Researcher: The target is an MpsC domain-containing protein of the Na+-translocating membrane potential-generating system from Bacillales, possibly a single domain of it: MTVSTSKLSQTIKKDLAYLYNRVNQEIYGTGVKKQRIETFDDRVIIFAQHKRVQALHMLSQNFHHLTISVDSALIVEFKSLFKGMIEDALHLKVRTILKDYDPVTEEACTIIYFEE

The starting binder is an antibody Fv: VH: QVQLVESGGGVVRPGRSLRLSCAASGFTFSDFSMNWVRQAPGKGLEWVAYINDDGYIKYYRDSVKGRFTISRDDSKNTLYLQMNSLRTEDTAVYYCARANQISISSRGIVNIIDVWGLGTTVTVSS VL: DIVMTQSPLSLSVTPGEPASISCRSSQSVVSLTGYNFLDWYLQKPGHSPQLLIYLASKRFSGVPDRFSGSGSGTEYTLKISRVEAEDVGVYYCMQSLHIPYTFGQGTKLEIK

The two are predicted to dock like this:
Amino acid sequence: MTVSTSKLSQTIKKDLAYLYNRVNQEIYGTGVKKQRIETFDDRVIIFAQHKRVQALHMLSQNFHHLTISVDSALIVEFKSLFKGMIEDALHLKVRTILKDYDPVTEEACTIIYFEE
Amino acid sequence: QVQLVESGGGVVRPGRSLRLSCAASGFTFSDFSMNWVRQAPGKGLEWVAYINDDGYIKYYRDSVKGRFTISRDDSKNTLYLQMNSLRTEDTAVYYCARANQISISSRGIVNIIDVWGLGTTVTVSS
Amino acid sequence: DIVMTQSPLSLSVTPGEPASISCRSSQSVVSLTGYNFLDWYLQKPGHSPQLLIYLASKRFSGVPDRFSGSGSGTEYTLKISRVEAEDVGVYYCMQSLHIPYTFGQGTKLEIK
Repeated sequence: MTVSTSKLSQTIKKDLAYLYNRVNQEIYGTGVKKQRIETFDDRVIIFAQHKRVQALHMLSQNFHHLTISVDSALIVEFKSLFKGMIEDALHLKVRTILKDYDPVTEEACTIIYFEE
Repeated sequence: QVQLVESGGGVVRPGRSLRLSCAASGFTFSDFSMNWVRQAPGKGLEWVAYINDDGYIKYYRDSVKGRFTISRDDSKNTLYLQMNSLRTEDTAVYYCARANQISISSRGIVNIIDVWGLGTTVTVSS
Repeated sequence: DIVMTQSPLSLSVTPGEPASISCRSSQSVVSLTGYNFLDWYLQKPGHSPQLLIYLASKRFSGVPDRFSGSGSGTEYTLKISRVEAEDVGVYYCMQSLHIPYTFGQGTKLEIK
């Protein structure tokens, strides 16, 4: 039986949710809440909420540039780890991952672009 | 032309450390994931460790977790295996192995081990 | 961990005759996209392993066409249509679907 590589199944959503949570725990020390995954032909969008690293929240009042730099570095690490885990566990080539996190609302958005 | 050459093996007592090196040539080292695979005397092949191309992902077999560290230095085209707290059951020939990523569909991939080094012998005995 | 079980563990073959080696996995090694993540290696005496077959049935570059692989799911077979003296060694199957990667025990092929 042949499965089209141009379509993403419900199984892929479950796998991505699992991997995302593992990476989030590794990087931020916490799981996610209110996670939602939307699939498209060549990409997947993951919406999630999670708490900011508590130490960064305490520092934001006095060390604004430092906390911004750390938030950005965490996103870089997240994207690299997540890309590797997707490729190794699902055997699907990831073209790129775009990601942002708003510490005020605790909202995160991640877009996975798969190879054509 | 594509070549992997291991070094750093030797005879050591239990509890000691060794660092294996694998010199790569004939290909763009930074584009490839790498593995260590070992073979105890008279025994079969056993996967030991993996590091992906950008170095962010490392995996280890359970029996070496916490004792062995895989690493790579792309500027030197070299793969490493730091082996601490060596045990007699770590006695083996250690092979450096390159994983080649092959596209199998529009976005499906497989990593195959297509190039093996000559091996370096590690003996852990009292 | 996925356990890979080979049969037989030893095989003695008259030159020119066929040989067949089985490999069974403790769980499916079929990817989400329907490919069999099962590879075959040969280790000749005194040498490091070399890749023969990948994705269960695809011959690696330079491998003679007397080697063929088949199977799906949990059951896989390597066949040599006419064994030659240079085919002596230990054959290993390996699954690469899930980490840790795991090898079968090996099948030693000898010439009678």

Where do they meet?

Modeller: The heavy chain (HC) sets CDR-H2 against a target helix, from Glu77 to Asp88, and runs CDR-H3 along the target's loop at His91 to Lys93, reaching Phe114 and Glu115. The light chain (LC) meets target His91. Numbering is sequential along each chain, not by an antibody scheme. All structures and effects on binding here are computed predictions, not laboratory measurements.

Researcher: What does HC R107L do?

Modeller: HC Arg107, in CDR-H3, pairs its backbone with that of target Lys93, lies against Phe114 and Glu115, and hydrogen bonds to the Glu115 backbone. The mutant ranks worse. It has no reliable predicted pose, so contacts cannot explain why.

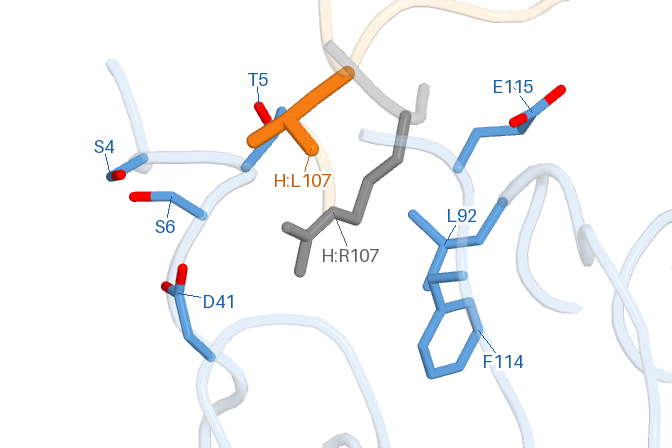
HC R107L overlaid on the earlier pose near target Phe114 and Glu115, with the old side chain gray, the new one orange and target residues blue. Dashes in these pictures mark polar contacts in a single prediction; the description keeps to bonds found in a majority of the models.

Researcher: And LC L32W?

Modeller: LC Leu32, in CDR-L1, only grazes target Val3 and Thr11. Tryptophan is predicted to diminish binding. The complex is too uncertain to read, so crowding by the large ring is only a guess.

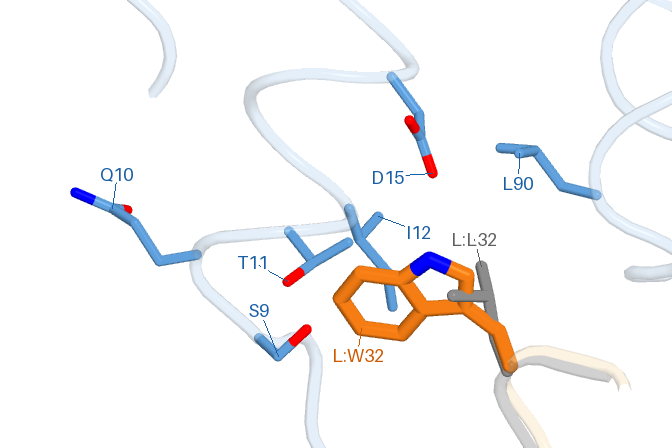
LC L32W overlaid on the earlier pose near target Thr11, Ile12 and Leu90.

Researcher: What about HC R107I with HC I109Q?

Modeller: Close to the arginine's site at target Phe114 and Glu115, HC Ile109 nestles among target Glu87, His91, Leu92 and Lys93, with a backbone hydrogen bond to His91. This mutant is a poorer predicted binder, with no dependable pose. Polar glutamine may suit that niche badly, but this pair alone cannot separate the changes.

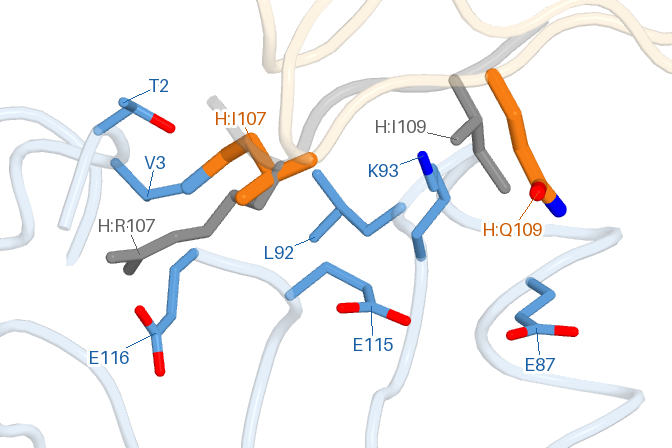
HC R107I and I109Q with target Glu87, Leu92, Lys93 and Glu115.

Researcher: Suppose those positions take HC R107M and HC I109L.

Modeller: Again the old residues are those holding the target's His91 to Lys93 backbone. The mutant ranks about the same, so the start remains the working design. In a shifted pose, HC Leu109 keeps the isoleucine's contacts, HC Met107 keeps the Lys93 backbone bond and touches target Thr5 and Phe114, and HC Ser103 gains a hydrogen bond to target Lys93. Leucine probably serves because it matches isoleucine in size and hydrophobicity.

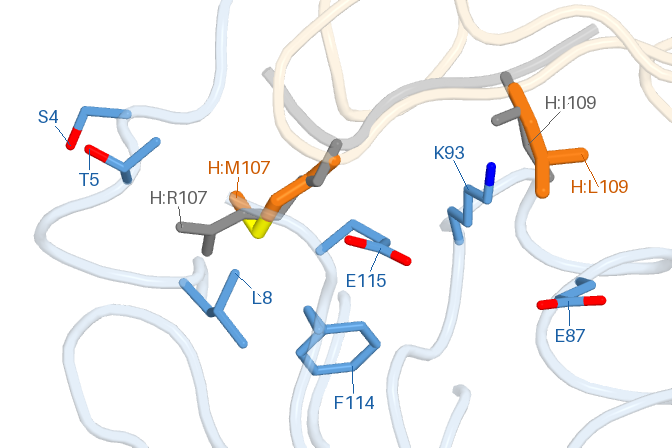
HC R107M and I109L with target Thr5, Glu87, Lys93 and Phe114.

Researcher: How does HC N52S with HC I109E fare?

Modeller: HC Asn52, in CDR-H2, brushes target Gly84, while HC Ile109 sits between target Glu87 and Lys93. The modelled interaction gets weaker, and no trustworthy pose emerges. A carboxylate beside target Glu87 could be repelled, though the serine may also contribute.

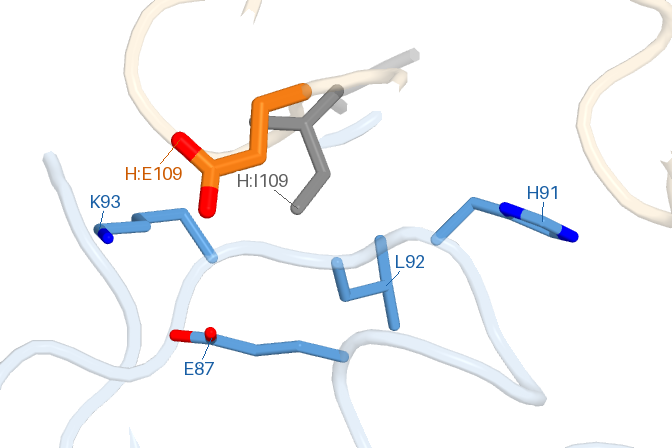
HC I109E overlaid on the earlier pose among target Glu87, His91, Leu92 and Lys93.

Researcher: What happens with HC S106Y?

Modeller: HC Ser106, in CDR-H3, has only glancing contact with target Glu115 and Glu116. Tyrosine ranks worse. The binder's placement is uncertain, leaving the cause open, though the loop may have trouble accommodating a ring here.

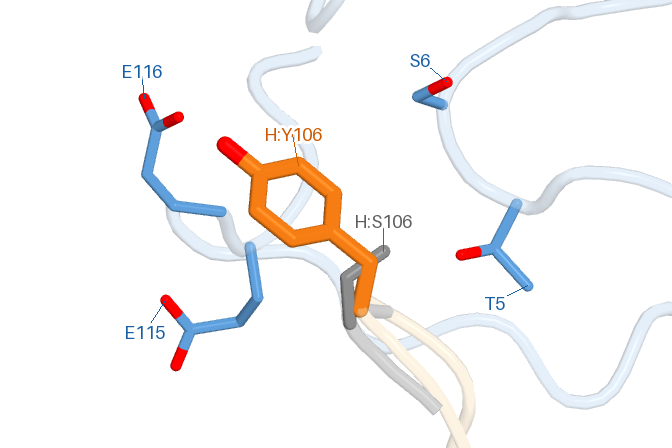
HC S106Y overlaid on the earlier pose near target Thr5, Ser6, Glu115 and Glu116.

Researcher: And HC R107I by itself?

Modeller: It replaces the side chain that hydrogen bonds to the target's Glu115 backbone. Predicted binding is essentially unchanged, and the working design stays. The pose shifts, with HC Ile107 against target Leu92, Phe114 and Glu115 and still paired with the Lys93 backbone. Hydrophobic contact may offset the lost bond. This also points to glutamine as the likely liability in the earlier R107I and I109Q pair.

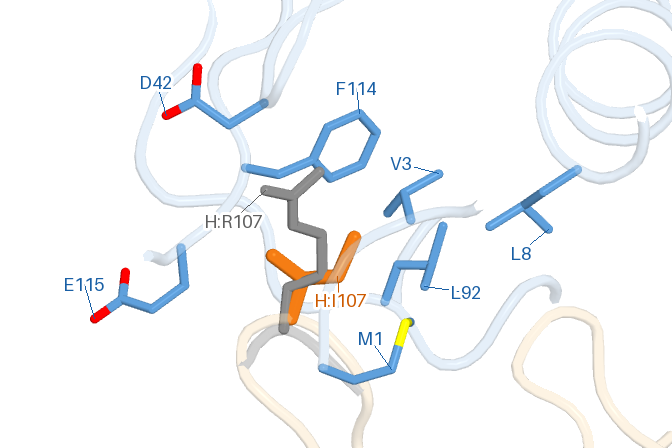
HC R107I with target Leu92, Phe114 and Glu115.

Researcher: What about a ring there, HC R107Y?

Modeller: The arginine's contacts with target Phe114 and Glu115 are again at stake. This mutant ranks about level and is not kept. In an altered pose, tyrosine touches both, reaches target Val3 and Ser4, and preserves the Lys93 backbone bond. That bond seems to matter more than side chain identity, although leucine's poorer result remains unexplained.

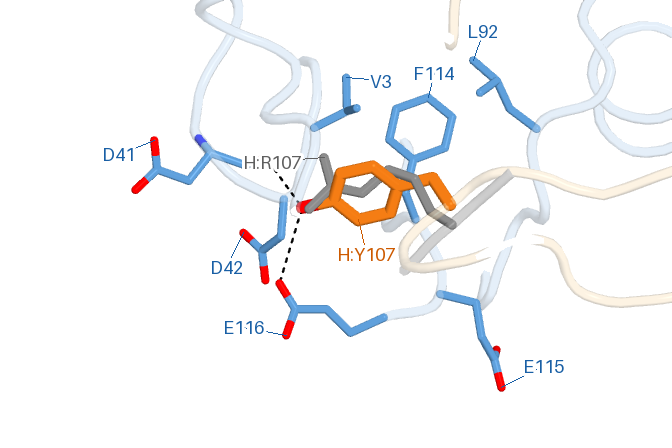
HC R107Y with target Val3, Phe114 and Glu115.

Researcher: What does LC I99F do?

Modeller: LC Ile99, in CDR-L3, makes no consistent contact with the target. The mutant is a better predicted binder and becomes the working design. The pose moves, and phenylalanine just reaches target Asp88. So light a touch explains little; the larger ring may instead change how the Fv settles.

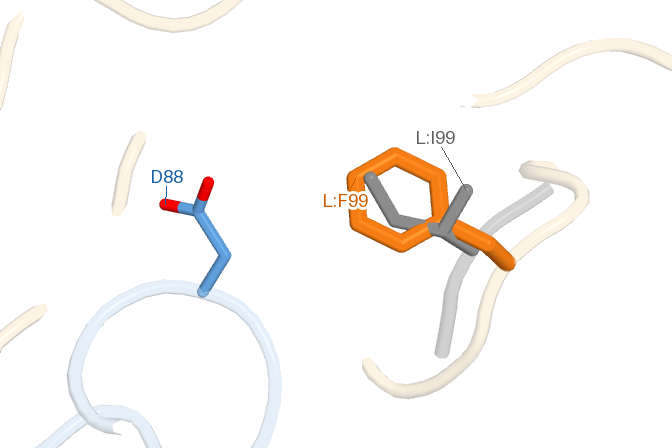
LC I99F with target Asp88.

Researcher: How about HC I57V with HC N111K?

Modeller: HC Ile57, in CDR-H2, rests on the target helix at Leu81, Gly84 and Met85, and HC Asn111, in CDR-H3, skims target Asp88. The modelled interaction gets far stronger, and both changes enter the working design. HC Lys111 forms a salt bridge with target Asp88, while HC Val57 keeps Gly84 and Met85 but loses Leu81. The new charge pair is a plausible reason, but neither change appears alone, so the credit cannot be assigned.

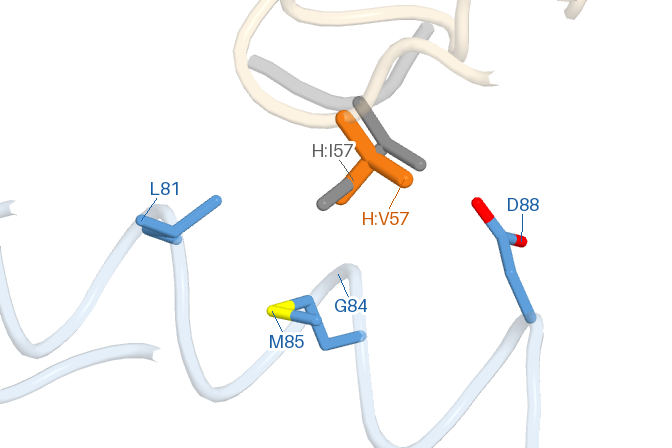
HC I57V with target Leu81, Gly84, Met85 and Asp88.

Researcher: And HC N52H with HC D54Q?

Modeller: Both lie in CDR-H2, where Asn52 now brushes target Gly84 and Asp88, and Asp54 brushes target Ser80. The pair ranks worse. Histidine presses on Gly84, and glutamine still only grazes Ser80. LC Leu32 gains target Leu90, but HC Tyr56 loses target Leu81 and LC Phe99 loses target Asp88. The added bulk may disturb the fit along the helix.

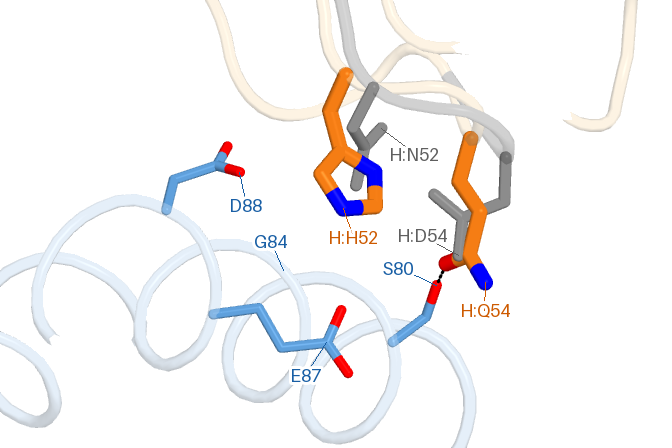
HC N52H and D54Q with target Ser80, Gly84 and Asp88.

Researcher: What does HC R107V do in this background?

Modeller: Here HC Arg107 hydrogen bonds to the backbones of target Asp41, Lys93 and Glu115, and lies against Asp42 and Glu115. Valine leaves the modelled interaction about as strong, so arginine stays. HC Val107 retains the Lys93 bond and contacts target Leu92 and Phe114, apparently an even trade of polar for hydrophobic contacts.

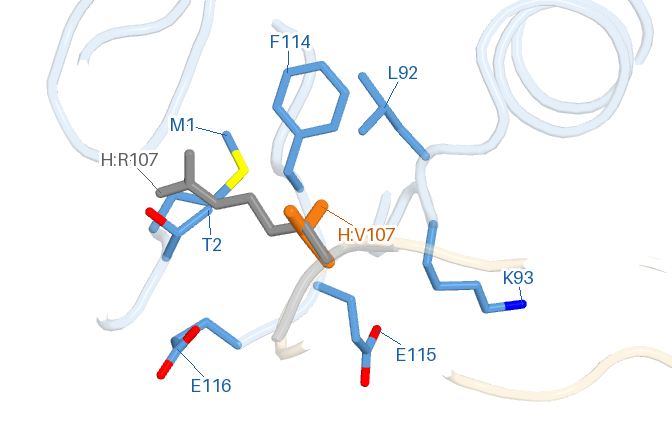
HC R107V with target Leu92, Lys93, Phe114 and Glu115.

Researcher: What about HC Y56F with LC S96V?

Modeller: HC Tyr56, in CDR-H2, lies across target Glu77, Ser80 and Leu81 and hydrogen bonds to Glu77. LC Ser96, in CDR-L3, lightly touches target His91. Together the changes are predicted to diminish binding. Phenylalanine keeps the packing without the hydrogen bond, and valine's contact remains marginal. The missing hydroxyl is a likely cause, though valine cannot be excluded.

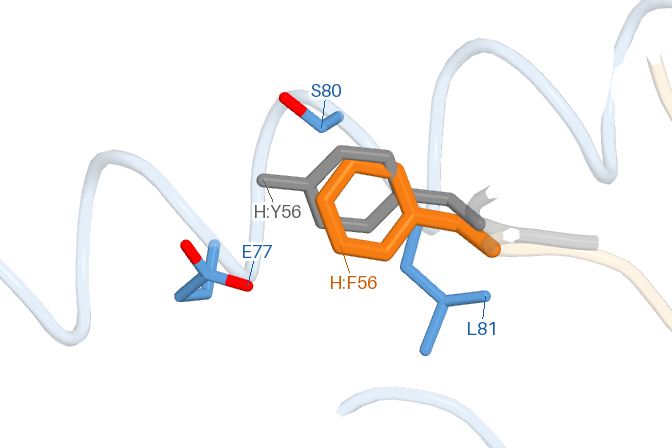
HC Y56F with target Glu77, Ser80 and Leu81.

Researcher: And two threonines, HC I109T and LC L32T?

Modeller: HC Ile109 fills its niche beside target Leu92, and LC Leu32 now sits against target Leu8 and Thr11. This mutant ranks far worse and cannot be placed reliably. Each change substitutes a smaller, more polar side chain, so lost hydrophobic contact at either site could be responsible.

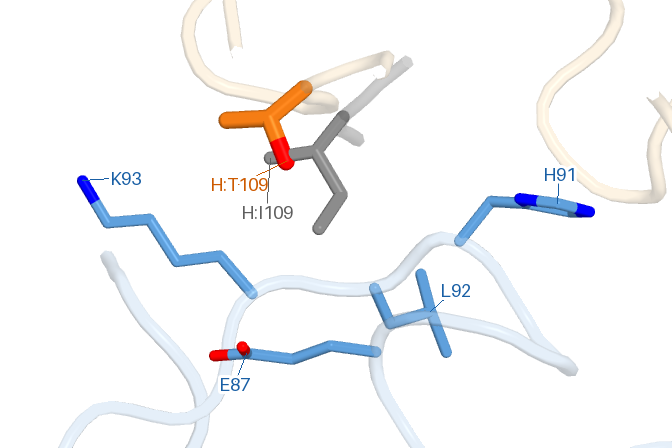
HC I109T overlaid on the earlier pose among target Glu87, His91, Leu92 and Lys93.

Researcher: What happens with LC Y101R?

Modeller: LC Tyr101, in CDR-L3, has no lasting contact with the target. Arginine is predicted to boost binding and joins the working design. It makes no steady contact either, and LC Phe99 loses its packing against target Asp88, so contacts do not explain the gain. Longer-range attraction to the acidic helix is one possibility.

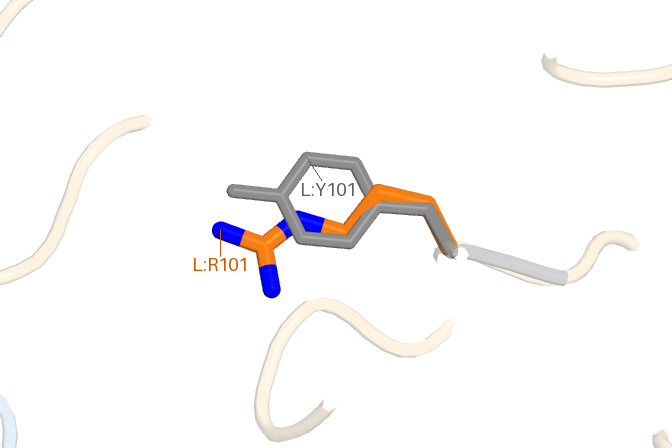
LC Y101R, with no target residue close enough to be drawn.

Researcher: How does HC Y56R with HC I109W fare?

Modeller: The tyrosine covers target Glu77, Ser80 and Leu81, and the isoleucine touches target Glu87 and His91 to Lys93. The mutant is a poorer predicted binder. HC Arg56 makes a salt bridge to Glu77 and a hydrogen bond to Ser80, but the ring's packing is gone. HC Trp109 keeps the backbone bond yet stops packing against His91 and Leu92. HC Ser103 and Ser105 gain hydrogen bonds to target Lys93, while HC Arg107 gains target Glu116 and loses its Asp41 bond. The new polar contacts seem not to repay the lost fit, though either change could dominate.

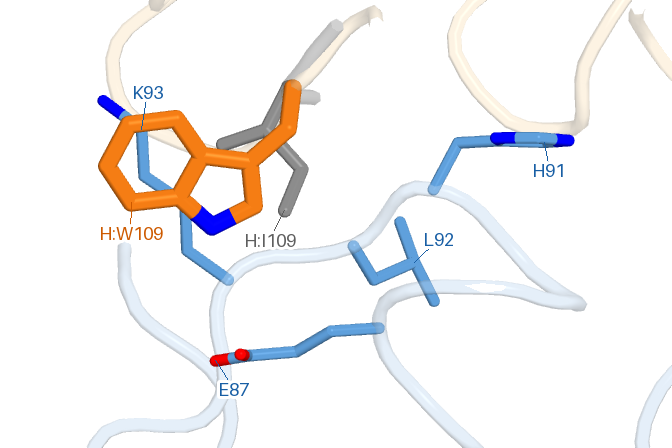
HC I109W with target Glu87, His91, Leu92 and Lys93.

Researcher: And HC I109D?

Modeller: HC Ile109 contacts both charged target residues, Glu87 and Lys93, as well as His91 and Leu92. With aspartate the modelled interaction gets far weaker. It keeps the His91 backbone bond and forms a salt bridge with Lys93, but packs against Lys93 alone. HC Ser103 and Ser105 again bond to that lysine, and HC Arg107 loses its bond to target Glu115. Probably the salt bridge cannot pay for losing hydrophobic packing and partly burying a negative charge near target Glu87.

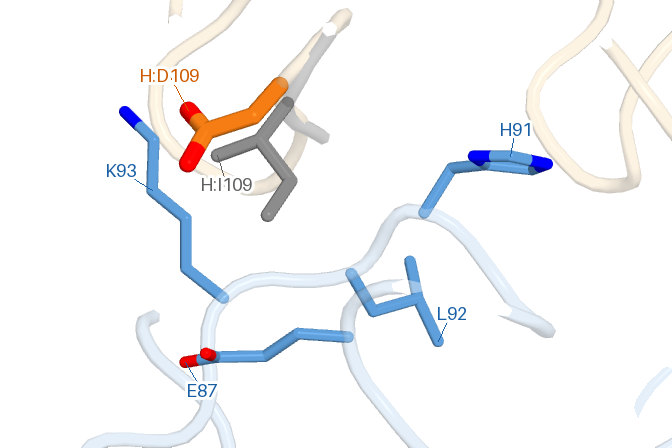
HC I109D with target Glu87, His91, Leu92 and Lys93.

Researcher: Which design ranks best overall?

Modeller: The one carrying HC I57V, HC N111K, LC I99F and LC Y101R. It ranks far better than the start, and its interface is predicted with confidence: VH: QVQLVESGGGVVRPGRSLRLSCAASGFTFSDFSMNWVRQAPGKGLEWVAYINDDGYVKYYRDSVKGRFTISRDDSKNTLYLQMNSLRTEDTAVYYCARANQISISSRGIVKIIDVWGLGTTVTVSS VL: DIVMTQSPLSLSVTPGEPASISCRSSQSVVSLTGYNFLDWYLQKPGHSPQLLIYLASKRFSGVPDRFSGSGSGTEYTLKISRVEAEDVGVYYCMQSLHFPRTFGQGTKLEIK

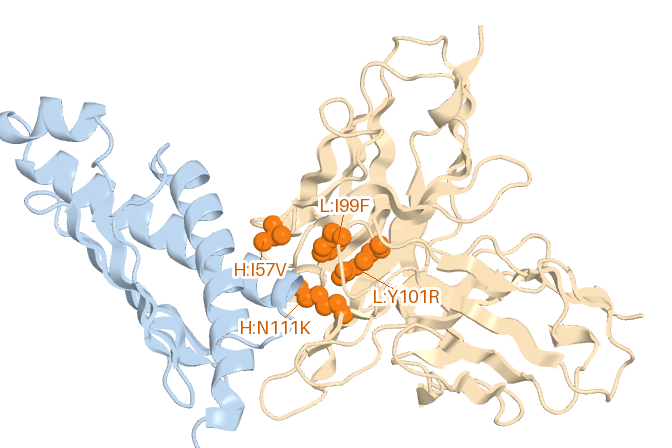
The whole final complex, with the target pale blue, the binder pale orange and side chains that differ from the start as orange spheres.

Researcher: What does this target want from a binder?

Modeller: Along the target helix, the predictions favor tyrosine at HC 56, offering both a ring and a hydroxyl to Glu77. They favor HC Val57 over target Gly84 and Met85 together with HC Lys111, which joins HC Tyr50 in engaging target Asp88.

Along the target loop, they favor backbone hydrogen bonds from HC 107 and 109, with a medium aliphatic side chain, isoleucine or leucine, at 109. HC 107 accepts arginine, isoleucine, valine, tyrosine or, alongside Leu109, methionine, but leucine ranks worse there. LC Phe37 and Leu97 hold target His91, and LC Leu32 meets target Thr11. LC Phe99 and Arg101 are favored despite little direct contact.

The predictions argue against aspartate at HC 109, and every paired mutant with a polar, acidic or very large residue there also ranks worse. They likewise disfavor tryptophan at LC 32, tyrosine at HC 106, and enlarging HC 52 and 54 together. A new salt bridge accompanies a predicted gain where it adds to a largely intact interface, and a predicted loss where it displaces close packing.